Side-chain swaps in an antibody Fv against a bacterial HicB family protein

The target was a bacterial HicB family protein: MTYKGYTGRVEFDDEAMTFHGEVIGIRDVVTFQGKTVNELEKAFHDSVDDYLDMCKSRGEEPEKPFSGSSW

The starting Fv, numbered sequentially along each chain: VH: EVQLLESGGGLEQPGGSLRLSCVVSGFTFSKYDMNWVRQAPGKGLEWVAIILYNGGDTYHADSVKGRFTISRDDSKNTLFLQMNNLRAEDTAVYYCTTDIWGPDQSGLAFWGQGTLVTVSS VL: DIVMTQSPLSLPVSPGEPASISCRSTQSLPDDLPMLVDWYLQKPGQSPQLLIYLISKRASGVPDRFSGSGSGTYFTLKISRVEAEDFGVYYCVQRLVYPYTFGQGTKLEIK

Predicted starting complex, target first:
Amino acid sequence: MTYKGYTGRVEFDDEAMTFHGEVIGIRDVVTFQGKTVNELEKAFHDSVDDYLDMCKSRGEEPEKPFSGSSW
Amino acid sequence: EVQLLESGGGLEQPGGSLRLSCVVSGFTFSKYDMNWVRQAPGKGLEWVAIILYNGGDTYHADSVKGRFTISRDDSKNTLFLQMNNLRAEDTAVYYCTTDIWGPDQSGLAFWGQGTLVTVSS
Amino acid sequence: DIVMTQSPLSLPVSPGEPASISCRSTQSLPDDLPMLVDWYLQKPGQSPQLLIYLISKRASGVPDRFSGSGSGTYFTLKISRVEAEDFGVYYCVQRLVYPYTFGQGTKLEIK
Repeated sequence: MTYKGYTGRVEFDDEAMTFHGEVIGIRDVVTFQGKTVNELEKAFHDSVDDYLDMCKSRGEEPEKPFSGSSW
Repeated sequence: EVQLLESGGGLEQPGGSLRLSCVVSGFTFSKYDMNWVRQAPGKGLEWVAIILYNGGDTYHADSVKGRFTISRDDSKNTLFLQMNNLRAEDTAVYYCTTDIWGPDQSGLAFWGQGTLVTVSS
Repeated sequence: DIVMTQSPLSLPVSPGEPASISCRSTQSLPDDLPMLVDWYLQKPGQSPQLLIYLISKRASGVPDRFSGSGSGTYFTLKISRVEAEDFGVYYCVQRLVYPYTFGQGTKLEIK
């Protein structure tokens, strides 16, 4: 799934009994979860927005996923 | 023992309103999402609505969106369905059921006995 | 909406015989997420009861003659030897995408 240029990798977690995901292609650990696809997509969007807000509040440039310059 | 008891069904005219209640006991109501599922006479099961436990987000089937409102009162262990602008096709037995996502229990695991709503002119 | 299609819709069977019911979804979930189905039995005059969740896991108190399997868009409920208390209508359901959708039901009835 994608949002604002970020990609989330998702899978069903049998232990947690929920879908869980991680934003890939960045160094920060940004995770999200939801029991339904609808809730998972909302959680993904919220997690990306929270990451961007955190970067802004710290005066930092957000890392762009799959950039060739800093991986 | 988990028990779910629906009430509030009855006969109504098209355009009328009813409010269904479901009183839950025997488990921690506030930790679980709750659904309404209906069954028209002689027909299959149809999902109506869900209310989530955290934050109380709701989702409704398109056939009832704008007419029915699911809600909950965790202090009373009670689930509600406000049914407005009733139509003949709303005639059904209405079940409340739990929505469980646990390692030892999952699914629509506990169901009430249902309450009948009849809409006819 | 994801349509769940059951086959057969009516299944006459004698007690002691095996039974098999299929459930097919019209589409896969996005992002290669696996479809997961539950199975319910509604006995005459009763509320639905959960039999199988997450494709193959038996709910508490469900006898081991019930088994579920499947993947992708095709799922099966099997009863190894039908008992008198097994007659009724069986539903598959997906509860991963709103709206939740049930199959049309399969009536297991005495032959």

All structures here were modeled, so every effect on binding is a prediction rather than a measurement.

The first trial, heavy-chain I50S + light-chain Y98W, was predicted to destabilize the complex. Tyr98 had rested against target Thr36 and Asn38, with a backbone hydrogen bond to the latter, while Ile50 had no lasting contact. The variant could not be placed reliably, leaving the cause open.

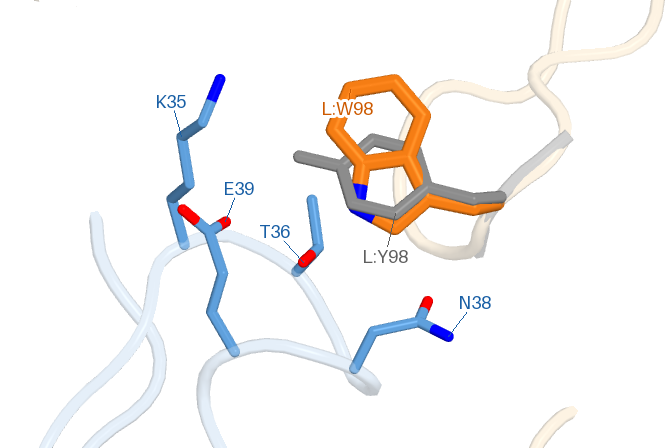
Light-chain Y98W overlaid on the earlier pose near target Thr36 and Asn38, with the old side chain gray, the new one orange and target residues blue. Dashes in these pictures mark polar contacts in a single prediction; the text goes by what most predictions agree on, which may be fewer bonds.

Light-chain V97Y left predicted affinity about the same and was not kept. Both side chains lay against target Val37. Nearby, light-chain Leu29 reached target Phe19 and light-chain Asp31 traded target Met1 for Val10, without net benefit.

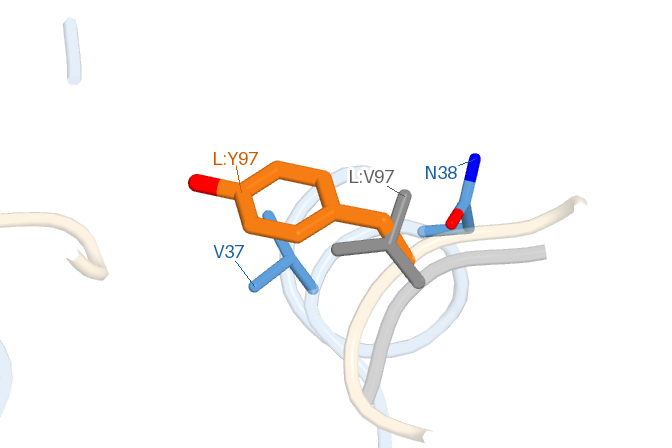
Light-chain V97Y beside target Val37 and Asn38.

Heavy-chain D99P + light-chain Y98F gave a predicted loss and no dependable model of the complex. Phenylalanine lacks tyrosine's hydroxyl, and proline constrains the CDR-H3 backbone, so either could have mattered, although Asp99 had made no consistent contact.

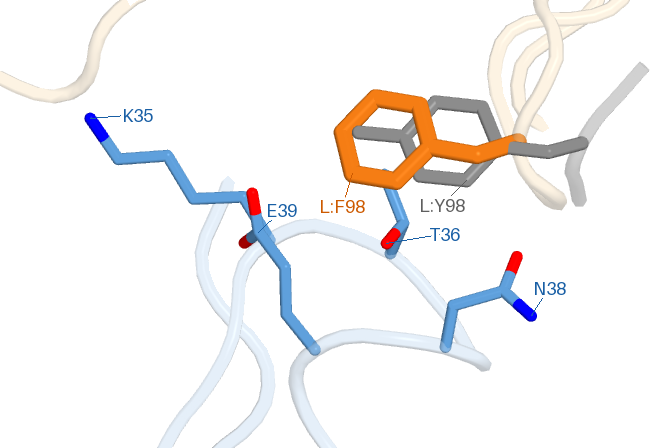
Light-chain Y98F near target Thr36, Asn38 and Glu39.

With light-chain L33I + Y98L, predicted affinity was lower and the binding geometry uncertain. Leu33 had covered target Val10 and Phe19. Shifting its branch point or removing the ring at 98 might have spoiled the fit.

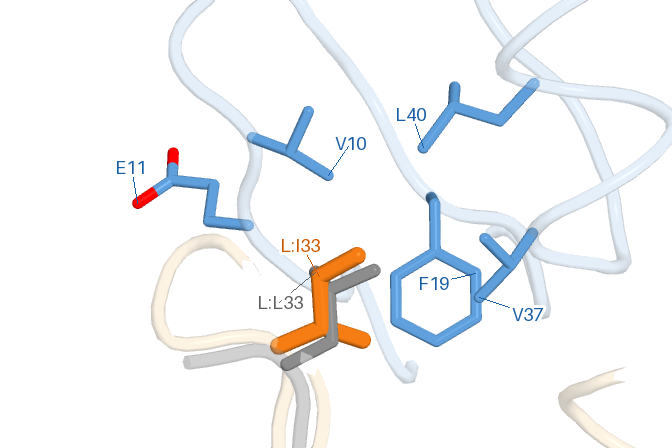
Light-chain L33I near target Val10, Glu11 and Phe19.

Light-chain L96T + V97Y was predicted to stabilize the complex and became the best design so far. Thr96 kept leucine's contact with target Phe19 and its backbone-to-backbone hydrogen bond with Val37, while heavy-chain Trp101 reached target Met17 and Thr36. Since V97Y alone had been neutral, the smaller threonine probably made the difference, at least alongside Tyr97.

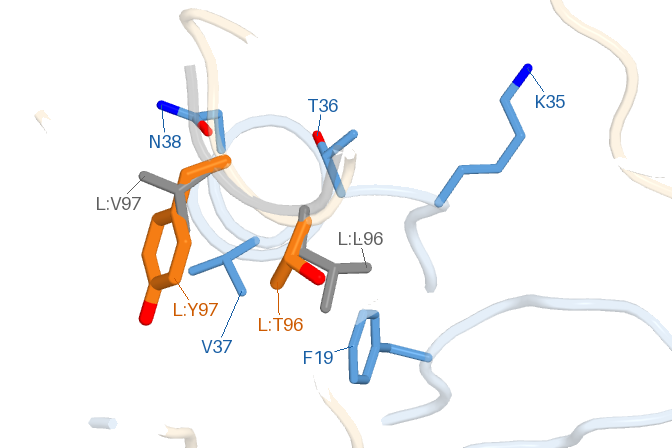
Light-chain L96T + V97Y near target Phe19 and Val37.

Heavy-chain Y53T + G102P + light-chain L33S was expected to hurt. Leu33 had nestled against target Val10, Glu11 and Phe19, whereas serine only grazed Val10 and Phe19. The heavy-chain positions had made marginal contacts. Lost hydrophobic coverage was a plausible cause, though not isolated.

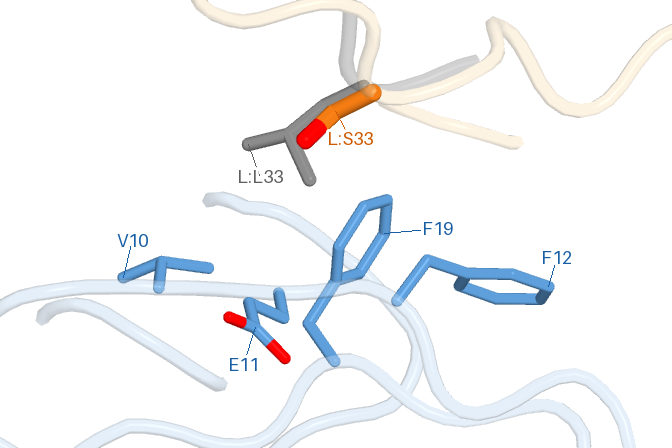
Light-chain L33S near target Val10, Glu11 and Phe19.

Heavy-chain S106R + light-chain P34L produced a large predicted loss, with no trustworthy placement. Pro34 had leaned on target Phe12, and Ser106 had brushed Met17. Arginine may have crowded that nonpolar patch, or CDR-L1 may have needed proline's rigidity.

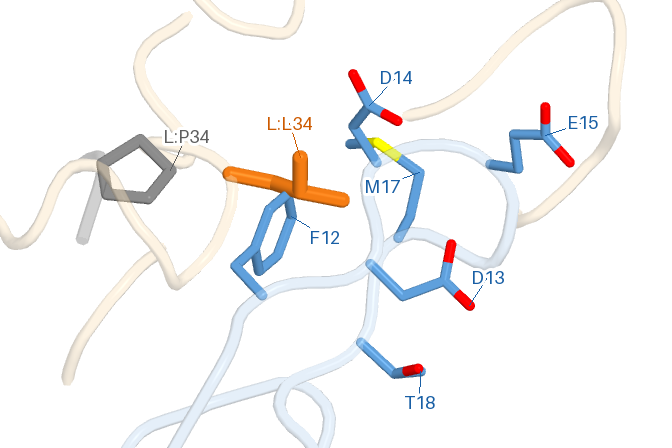
Light-chain P34L overlaid on the earlier pose near target Phe12 and Met17.

Heavy-chain S106A + light-chain Y98R + Y100G was predicted to destabilize the complex severely, and the model settled on no clear arrangement. Tyr98 had spanned target Thr36, Asn38 and Glu39, hydrogen bonding to the last two. Ser106 and Tyr100 had made only light contact, which made Tyr98 the leading suspect.

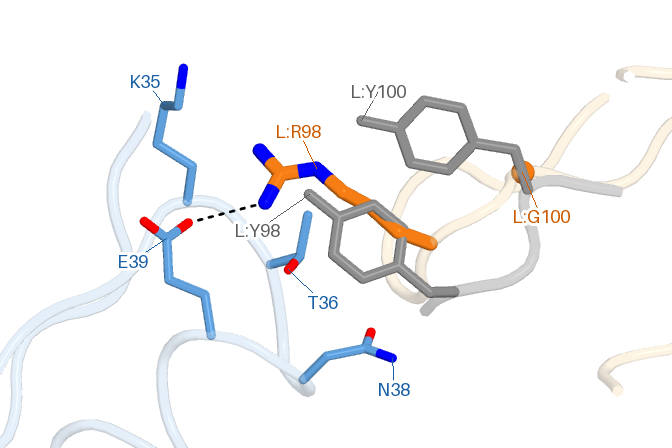
Light-chain Y98R + Y100G near target Lys35, Thr36, Asn38 and Glu39.

Light-chain R95L brought a predicted gain and was carried forward. Neither side chain did more than skim the target, but heavy-chain Asp99 now formed a salt bridge with target Lys35. Removing a positive charge near that lysine may have favored the pairing, outweighing the contacts heavy-chain Trp101 lost with target Met17 and Thr36.

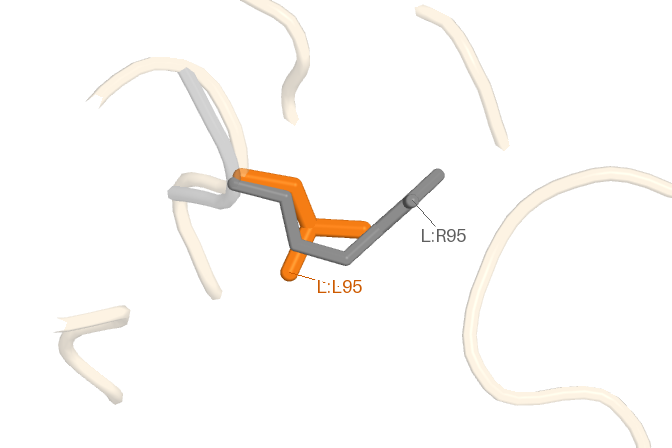
Light-chain R95L, with no target residue close enough to draw.

Predicted affinity fell with heavy-chain L52Q + light-chain Y98N. Gln52 added a hydrogen bond to target Glu39, and Asn98 kept the backbone bond to Asn38, but it no longer covered Thr36 or Glu39. The new polar contact apparently could not replace the ring's broad surface, though Gln52 may have carried its own cost.

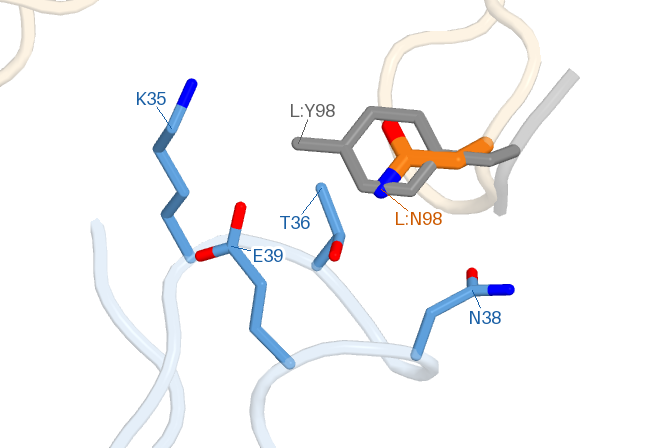
Light-chain Y98N near target Thr36, Asn38 and Glu39.

Light-chain T96W alone was expected to hurt badly. Thr96 had hydrogen bonded to target Val37 backbone to backbone, and the variant had no credible docked structure. An indole was probably too bulky where the main chains approached so closely, consistent with threonine having been preferred to leucine.

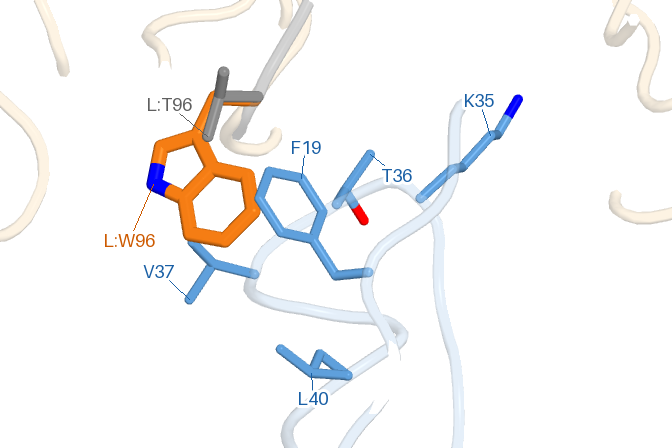
Light-chain T96W near target Phe19 and Val37.

For light-chain Y98R alone, predicted affinity was far lower and the placement unresolved. Arginine might seem a natural partner for target Glu39, but a flexible, charged chain likely could not reproduce the ring's fit across Thr36, Asn38 and Glu39. Repulsion from target Lys35 may have contributed.

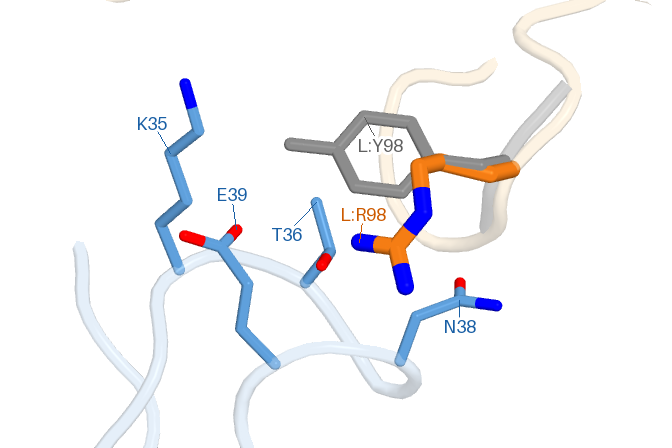
Light-chain Y98R overlaid on the earlier pose near target Lys35, Asn38 and Glu39.

Heavy-chain Y59W + light-chain D32G was expected to help, and both swaps were kept. Tyr59 had only grazed target Glu39, while the larger tryptophan lay across Asn38 and Glu39, and heavy-chain Asp57 met target Lys42. Position 32 had no persistent contact either way. The added aromatic surface was a likely contributor, but glycine could have helped by relaxing CDR-L1.

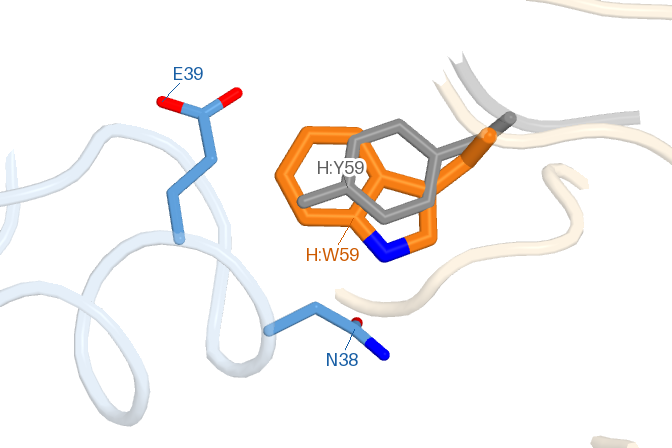
Heavy-chain Y59W beside target Asn38 and Glu39.

Heavy-chain D99E + S106A made essentially no predicted difference and was set aside. Glutamate preserved aspartate's salt bridge with target Lys35, and alanine sat against Met17 as serine had.

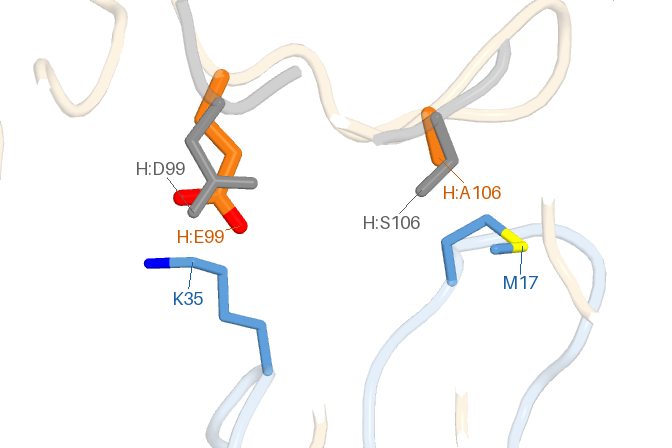
Heavy-chain D99E + S106A near target Lys35 and Met17.

Heavy-chain S106A by itself was also predicted to be neutral and was not kept. The contact with target Met17 remained, suggesting that the hydroxyl added little and that D99E had been neutral too.

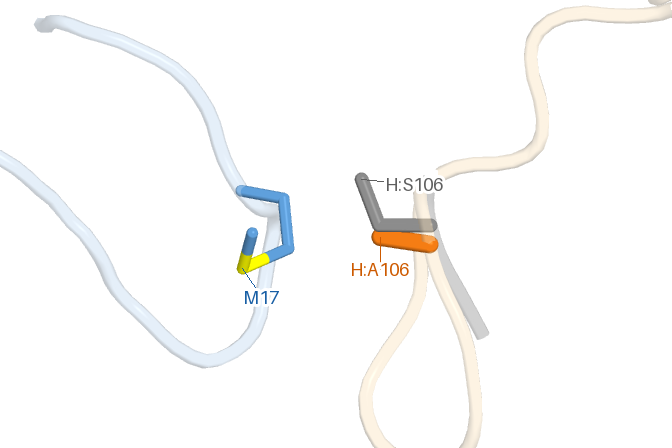
Heavy-chain S106A beside target Met17.

Heavy-chain D99E + W101P + light-chain Y53F raised predicted affinity and became the best design so far. Glu99 held the salt bridge with target Lys35. Trp101 had rested on that lysine, whereas proline settled against Met17, from which the light-chain framework residue Phe53 drew back. Light-chain Leu54 and Lys57 engaged target Asp14, the latter through a salt bridge. Given D99E's apparent neutrality, the gain probably came from one or both of the other swaps, perhaps through a stiffer CDR-H3.

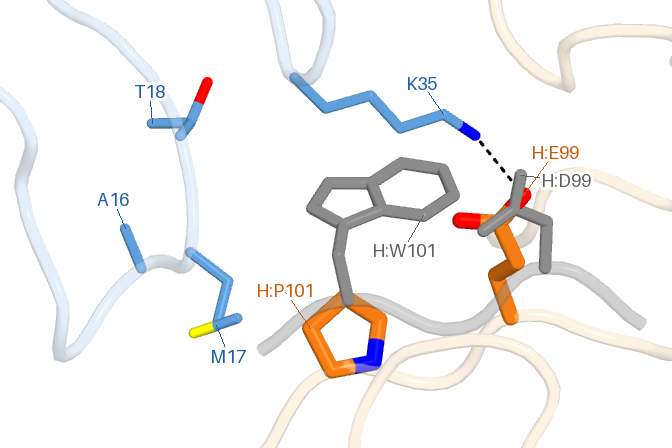
Heavy-chain W101P + D99E near target Met17 and Lys35.

Heavy-chain L52Y led to a predicted loss. Tyrosine kept leucine's contact with target Glu39 and added a hydrogen bond, but light-chain Tyr98 lost its own bond to Glu39, and heavy-chain Asp57 lost its salt bridge with target Lys42. The new bond seemed to come at the expense of existing ones.

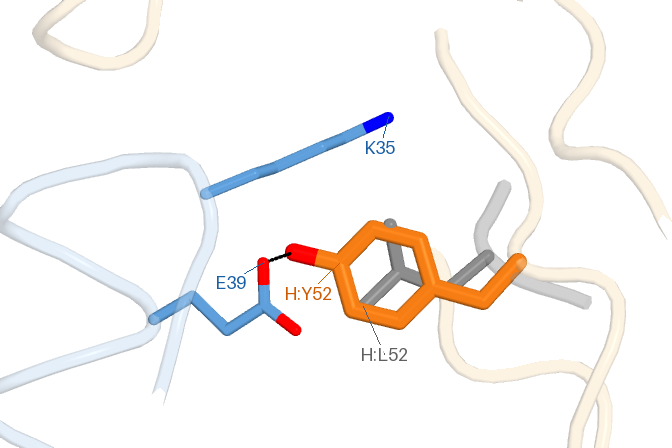
Heavy-chain L52Y near target Lys35 and Glu39.

Light-chain L36F + Y98S + Y100I caused a steep drop in predicted affinity, with no convincing bound structure. Leu36 had fitted against target Phe12 and Phe19, where a ring may have been too large, and serine could hardly cover Tyr98's footprint. Tyr100 had been peripheral. Their effects could not be separated.

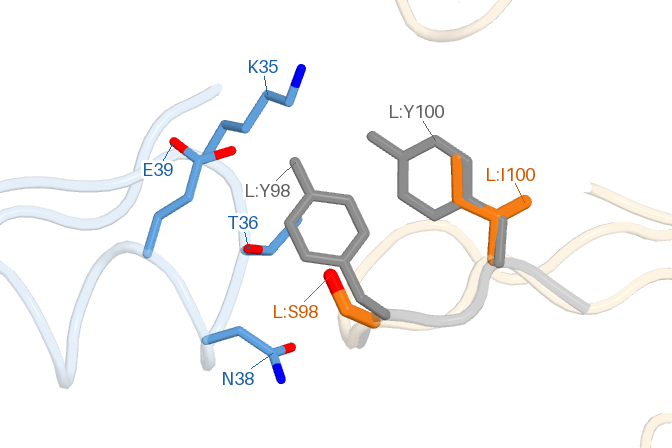
Light-chain Y98S + Y100I overlaid on the earlier pose near target Lys35, Thr36, Asn38 and Glu39.

The best design overall carried heavy-chain Y59W + D99E + W101P and light-chain D32G + Y53F + R95L + L96T + V97Y. Its interface was modeled with confidence, and its predicted affinity was far higher than at the start.

Final sequence: VH: EVQLLESGGGLEQPGGSLRLSCVVSGFTFSKYDMNWVRQAPGKGLEWVAIILYNGGDTWHADSVKGRFTISRDDSKNTLFLQMNNLRAEDTAVYYCTTEIPGPDQSGLAFWGQGTLVTVSS VL: DIVMTQSPLSLPVSPGEPASISCRSTQSLPDGLPMLVDWYLQKPGQSPQLLIFLISKRASGVPDRFSGSGSGTYFTLKISRVEAEDFGVYYCVQLTYYPYTFGQGTKLEIK

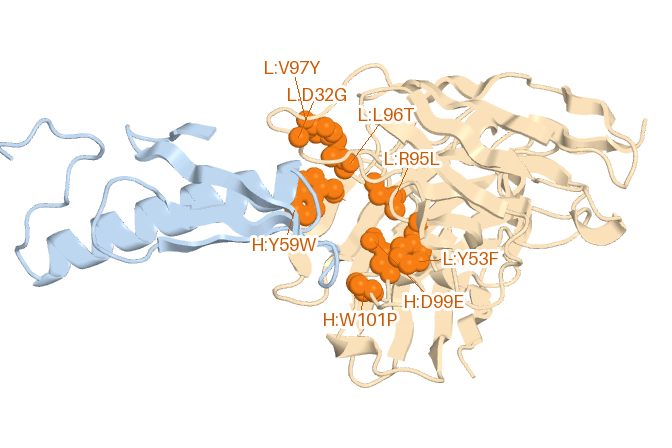
The final complex, with the target pale blue, the binder pale orange and the changed side chains as orange spheres.

For this target, the predictions favored nonpolar cover over Val10, Phe12, Met17 and Phe19, supplied by light-chain Leu29, Leu33, Pro34, Leu36 and Leu54 and heavy-chain Pro101, with a small residue at heavy-chain 106. Along target residues 36 to 39, they favored compact light-chain Thr96 bonding to the Val37 backbone, light-chain Tyr98 spanning its neighbors, and heavy-chain Trp59 on Asn38. Charges paired up around these patches: heavy-chain Asp33 and an acid at 99 with target Lys35, heavy-chain Asp57 with target Lys42, and light-chain Lys57 with target Asp14.

The predictions argued against great bulk at light-chain 96, arginine at light-chain 95, and trading heavy-chain Leu52 for another hydrogen bond to target Glu39. Every variant that replaced light-chain Tyr98 was predicted to bind less well, although only arginine was tested alone.